The starting design is a 67-residue minibinder that lays its first two helices against a C_GCAxxG_C_C family protein from Campylobacter. Every structure and binding outcome here is predicted, and none is measured.

Target sequence: MTEEEARTAFGCGQNCTQIVLNQICGDCLSTEMIKNISTCFEGGMYCGKTCGAVVGAYMAIGLKCKNAKDLKAKFDKKFINEFKSLECKDILGYDLSKKDELKEIINQNLFSKICPKAVKFAVDFLDNQN

Starting design: QSARAIFNQQFRQVVAYAERLEDEDSEEELEELFDLIADQVAKLDPEVAEEFRARMREFLRRRRQAQ

The two are predicted to dock like this:
Amino acid sequence: MTEEEARTAFGCGQNCTQIVLNQICGDCLSTEMIKNISTCFEGGMYCGKTCGAVVGAYMAIGLKCKNAKDLKAKFDKKFINEFKSLECKDILGYDLSKKDELKEIINQNLFSKICPKAVKFAVDFLDNQN
Amino acid sequence: QSARAIFNQQFRQVVAYAERLEDEDSEEELEELFDLIADQVAKLDPEVAEEFRARMREFLRRRRQAQ
Repeated sequence: MTEEEARTAFGCGQNCTQIVLNQICGDCLSTEMIKNISTCFEGGMYCGKTCGAVVGAYMAIGLKCKNAKDLKAKFDKKFINEFKSLECKDILGYDLSKKDELKEIINQNLFSKICPKAVKFAVDFLDNQN
Repeated sequence: QSARAIFNQQFRQVVAYAERLEDEDSEEELEELFDLIADQVAKLDPEVAEEFRARMREFLRRRRQAQ
């Protein structure tokens, strides 16, 4: 998956968690199930906490991997090395749950500039585990 | 395409923010946030921006009726 493909999926109304699950778990979960289980993780659970791409990766790891806890630890290290945190507000640099910070995210177009990179990174990591 | 990606993602985040607000002062804050999104989208594709301004007005109308 390319960064631009991830950006297109956001434009079709998918959230970060949904995109990761569709890419990695689409062969074992229905599209409807993926949408339903991913919904509450958008926007770092709507409060700037754990990035939805990270949550999607955890779900995929749990569904597809025997050594899920070890792989989760490896994912965390690599993701933090790249994005400096697992949390949406740290990755964006602003807390989307606060009006003035949300305005800044919007003004700088950070959702579109940053979130596709996090989704692509998570998908690439999981694709490379085979 | 790029305009739609920006709008849809940002619109969902503003809606999520709105669902945590509890008073009528929130409508002015929401209008401000939606206007920021619409202005960004308009720079890329004015027709897409106008389509989404209609969606934003409908969201606010439905929210007022729920109060």

Binder helix 1 runs past the target's R7, F10, G11, F111 and Y46, and its R12 forms a salt bridge with target E42. Helix 2 covers target I106 and pairs its E29 and E32 with target K99 and K103. All swaps are in the binder, and each design is made from and compared with the current lead, at first the starting design.

What does E32R+L33D do in helix 2? Predicted binding is reduced. E32 has a salt bridge to target K103, and L33 rests against the same lysine. The model cannot place the new design reliably, so its contacts are unknown. Arginine may repel the lysine, and aspartate may be a poor substitute for leucine's hydrophobic surface.

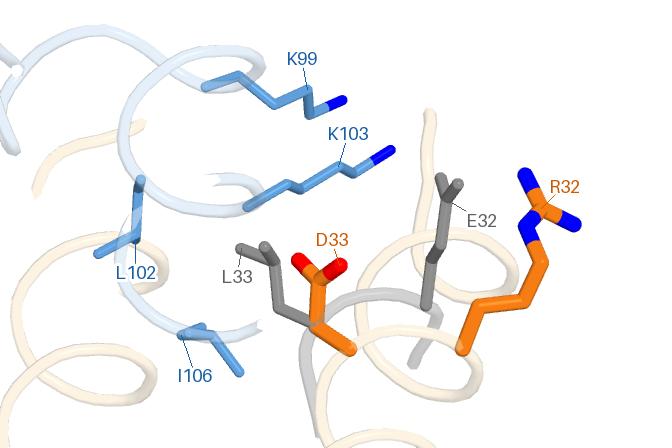
E32R+L33D near target K99, L102, K103 and I106, with old side chains gray, new ones orange and target residues blue. Each close-up shows one of several predicted models, with close polar atoms joined by dashes; the discussion ignores those that don't recur across predictions.

How does R20E+E32Q, one swap in each contacting helix, fare? It is less likely to bind, by the model. R20 lies against target Y46 and hydrogen-bonds to its backbone, whereas E20 only grazes it. Q32 trades the salt bridge with target K103 for a hydrogen bond. Either loss could account for the result.

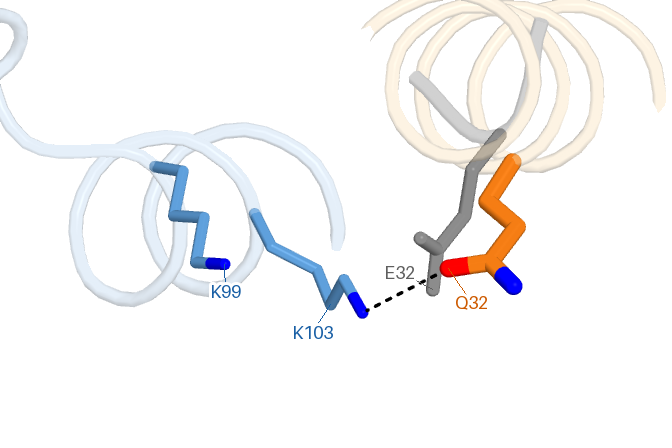
E32Q beside target K99 and K103.

What about E29I+I37W in helix 2? The modelled interface deteriorates. Isoleucine cannot make E29's salt bridge to target K99, and tryptophan is much bulkier than the I37 that meets target I106. Lost charge pairing and crowding are both plausible, but the predicted placement is too uncertain to show either.

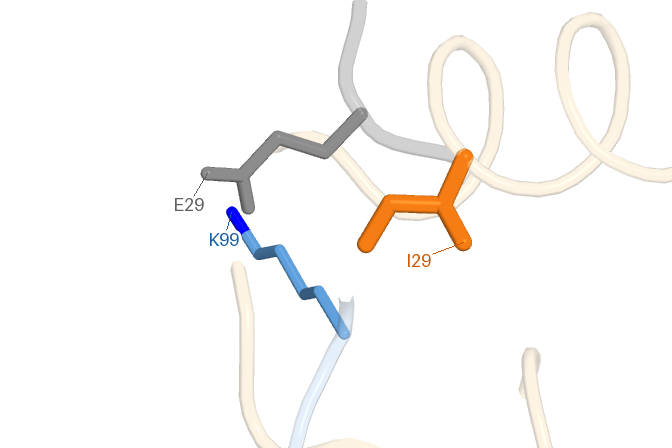
E29I beside target K99.

Where does A5V+Q9M, early in helix 1, lead? Predicted binding is improved, and this design becomes the current lead. V5 keeps alanine's contact with target R7 and also reaches G11. M9 keeps glutamine's contacts with target F10 and F111 and adds S112. Flexible, nonpolar methionine plausibly suits those aromatic rings, though the two swaps share the credit. The gain comes despite the loss of R20's hydrogen bond to target Y46.

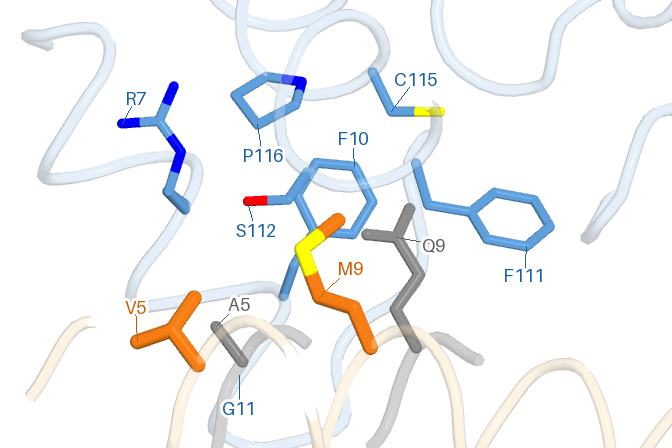
A5V+Q9M among target R7, F10, G11, F111 and S112.

What follows from N8E+Q10D, two acidic swaps in helix 1? The design is more likely to bind, by the model, and both are carried forward. E8 stays against target G11 without asparagine's backbone hydrogen bond, and D10 touches target I106 as glutamine does. R20 regains its bond to Y46, while I6 leaves target N109. These contacts do not clearly explain the gain, although added negative charge may suit a site with several basic residues.

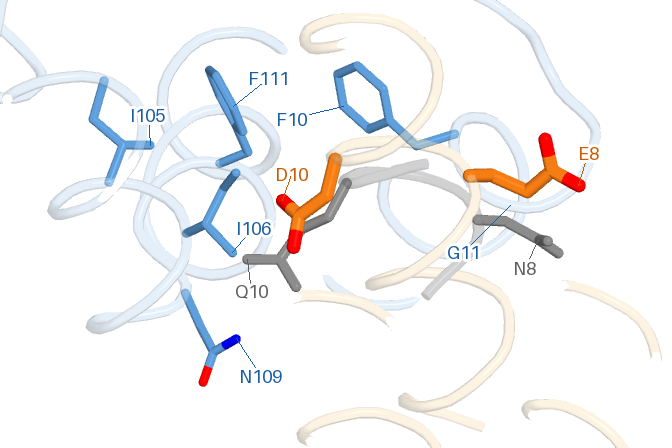
N8E+Q10D near target F10, G11, I106, N109 and F111.

Does E50R+F52A in helix 3 make a difference? The modelled interface improves, giving a new lead. Neither position consistently touches the target before or after, and elsewhere Q13 loses a hydrogen bond to target E42. The contacts offer no explanation, so any benefit is presumably indirect, perhaps through how the binder's helices sit together.

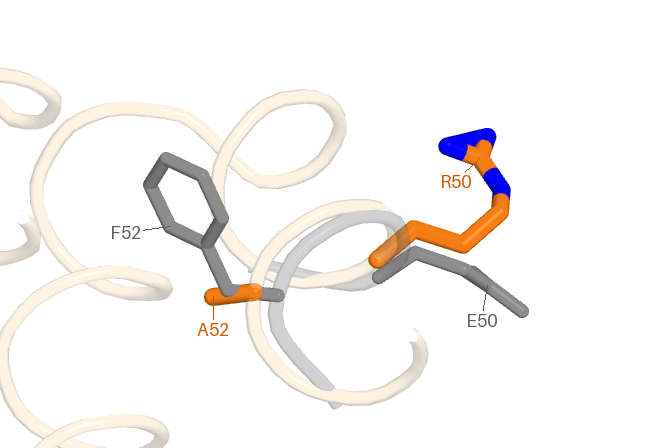
E50R+F52A, with no target residue close enough to be drawn.

What happens with D10Y+E32V? Predicted binding is reduced. Where D10 touches only target I106, tyrosine also spreads over I105, N109 and F111 and hydrogen-bonds to the backbone from N109 to S112. V32, however, gives up glutamate's salt bridges to target K99 and K103 and hardly reaches K103. That loss may outweigh the new contacts, or tyrosine may itself be a poor fit. More contact does not guarantee a better prediction.

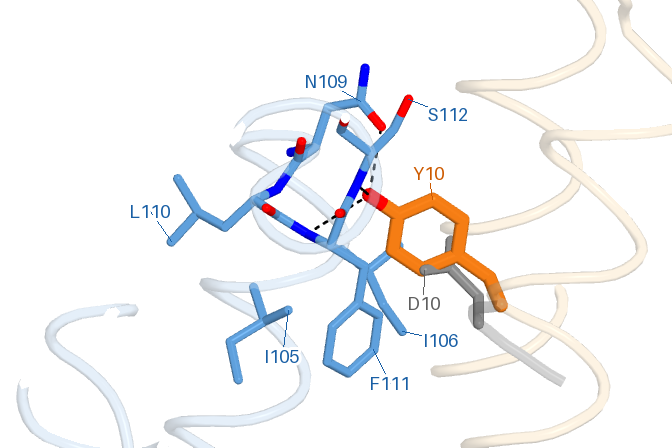
D10Y beside target I105, I106 and the stretch from N109 to S112.

How about F7A+V15A+L36A+E47R, spread over all three helices? Predicted binding is improved, and the current lead takes on all four swaps. Only position 36 is in regular contact with the target: leucine meets K103, I106 and N107, while alanine keeps just K103. Meanwhile E8 gains target G13 and L33 gains target L102, though Q40 loses its hydrogen bond to the I106 backbone. Smaller side chains may let the helices settle differently, but no single swap can be credited.

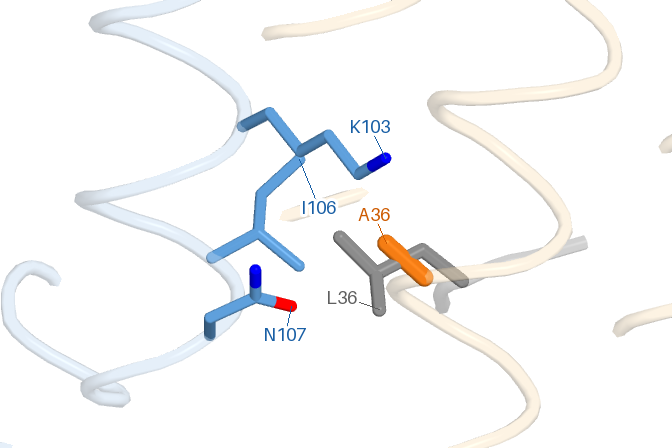
L36A facing target K103, I106 and N107.

What is the effect of A16S+I37R? The modelled interface deteriorates sharply. S16 still touches target Y46 and R37 still touches target I106, but each sets a polar group against a largely hydrophobic side chain. Q40 also loses its contact with I106 and its hydrogen bond to target N109. A long, charged arginine at a nonpolar contact is a likely culprit, though serine may contribute.

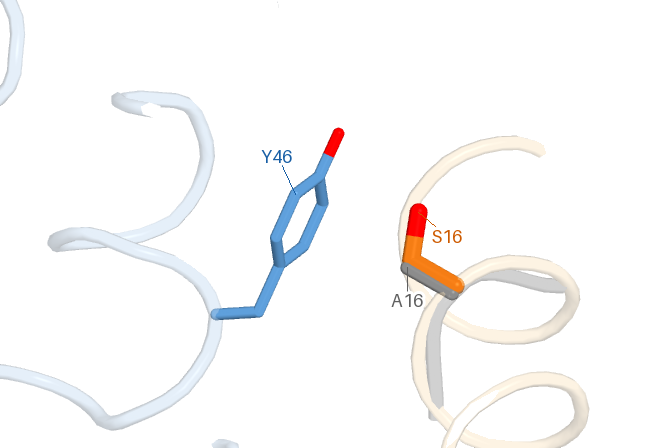
A16S beside target Y46.

How does helix 1 respond to M9Y+Q13V? The design is less likely to bind, by the model. Y9 retains target F10 and F111 but loses methionine's contact with S112, reaching instead to N15 and E42 and hydrogen-bonding to the G43 backbone. V13 touches F111 as glutamine does, and D10 loses target I106. The rigid ring may fit less well than methionine, or valine, a weaker helix former, may be the problem.

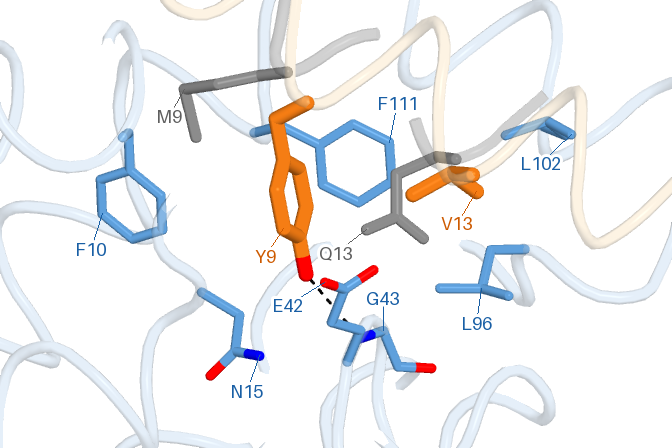
M9Y+Q13V near target F10, N15, E42, G43 and F111.

What comes of V5A+L33P? Predicted binding is greatly reduced. A5 makes only marginal contact with target R7 and G11, which valine covers. L33 lies against target K99, L102 and K103, but proline keeps only K99, and binder E32 ends up near the like charge of target D100. Proline lacks the backbone NH that a helix needs, so distortion of helix 2 probably adds to the lost packing.

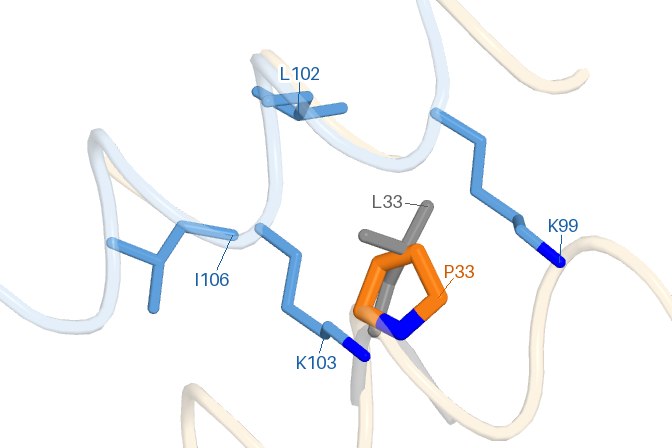
L33P facing target K99, L102, K103 and I106.

How does R12S+L33W compare with the current lead? It is far less likely to bind, by the model. R12 has a salt bridge to target E42 and a hydrogen bond to the G13 backbone, and short serine makes neither. W33 keeps leucine's three neighbors and adds a hydrogen bond to the target's K99 backbone, but E29 loses its contact with K99 and E32 its salt bridge to it. Losing the arginine probably matters, and tryptophan's bulk may also unsettle helix 2.

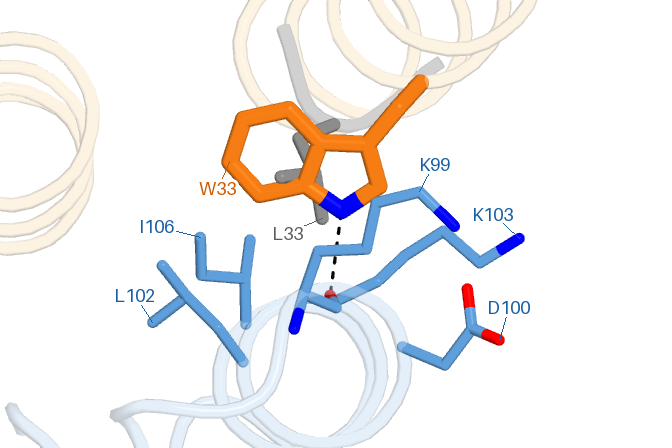
L33W among target K99, D100, L102, K103 and I106.

What does D10Q+E19A do in helix 1? The modelled interface deteriorates. The restored glutamine touches target I106 just as aspartate does, and position 19 has no lasting target contact either way. Q40 loses its hydrogen bond to target N109, while I6 moves against that residue. Both swaps remove a negative charge, which may count, but the local contacts explain little.

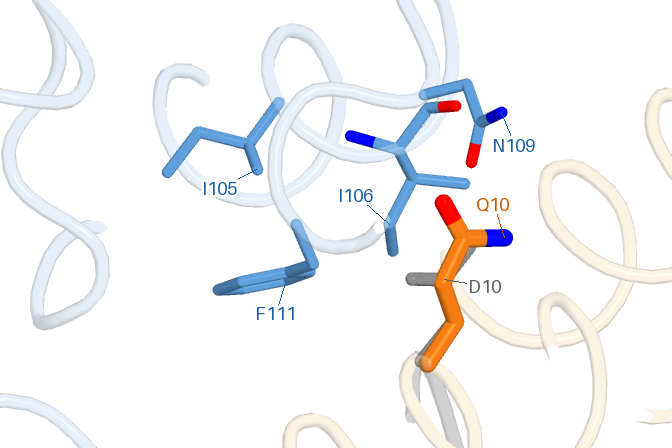
D10Q near target I105, I106, N109 and F111.

What about D10N+E32Y? Predicted binding is essentially unchanged, and the current lead stays. N10, close to aspartate in size, keeps the contact with target I106. Y32 gives up both salt bridges but lies along target K99 and K103 and hydrogen-bonds to D100. Unless the swaps offset each other, this suggests that neither negative charge is essential. A ring against the lysines' carbon chains may compensate in a way that arginine, glutamine and valine do not.

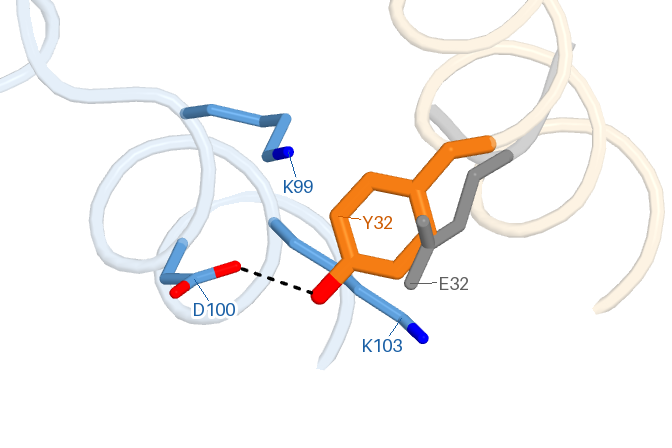
E32Y beside target K99, D100 and K103.

Where does D10Q+A36L, which restores two starting residues, land? Predicted binding is reduced. Q10 again touches target I106, and the larger L36 reaches only target K103, as alanine does. L33 loses target K99, and Q40 trades its hydrogen bond to target N109 for one to the I106 backbone. Both returns to Q10 lose that N109 bond and fare worse, which points to a preference for a shorter side chain there, although neither tests it alone.

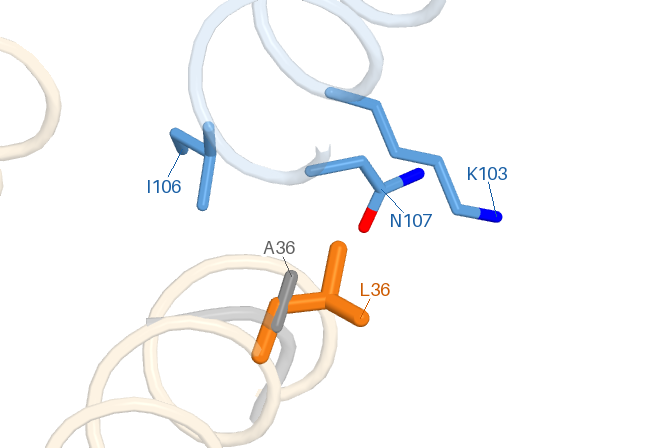
A36L facing target K103, I106 and N107.

What happens with I37V+R50E? The design is about as likely to bind, by the model, and the lead is kept. V37 preserves isoleucine's contact with target I106, and position 50 stays away from the target with either charge. Position 37 seems to accept a modest branched, nonpolar side chain more readily than tryptophan or arginine. The result also hints that R50 contributes little to the earlier gain from E50R+F52A.

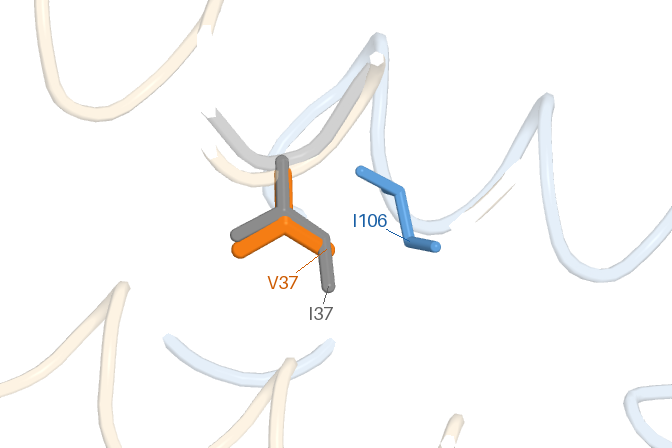
I37V beside target I106.

The best design overall is the current lead, which carries A5V+F7A+N8E+Q9M+Q10D+V15A+L36A+E47R+E50R+F52A. Its modelled interface is confident, and it is far more likely to bind than the starting design, by the model.

Final design: QSARVIAEMDFRQVAAYAERLEDEDSEEELEELFDAIADQVAKLDPRVAREARARMREFLRRRRQAQ

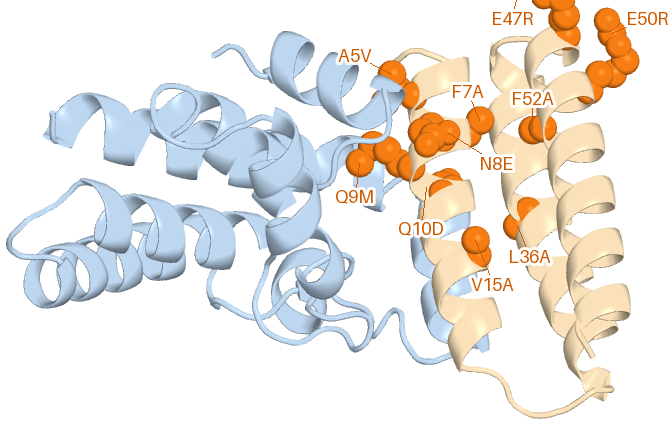
The whole final complex, with the target pale blue, the binder pale orange and side chains that differ from the start shown as orange spheres.

Because the swaps come in groups, the preferences at single positions are inferences. On binder helix 1, the predictions favor valine at 5 against target R7 and G11, and flexible, nonpolar methionine at 9 against F10 and F111. They favor glutamate at 8 over target G11 and G13, and short aspartate or asparagine at 10 beside target I106. R12 is best kept for target E42 and the G13 backbone, Q13 for F111, and A16 and R20 for Y46. Y17, never swapped, covers target S97, K99 and L102.

On helix 2, the predictions favor meeting the target's K99 and K103 with glutamates at 29 and 32, with tyrosine a possible alternative at 32. They favor leucine at 33 against those lysines and L102, a small residue at 36, and isoleucine or valine at 37 against I106. Q40, also never swapped, supplies hydrogen bonds to target N107 and N109. The changes to avoid are those found in the poorer predictions: removing the arginine at 12 or 20, placing a positive charge at 32, putting aspartate, proline or tryptophan at 33, and setting a bulky or charged side chain at 37.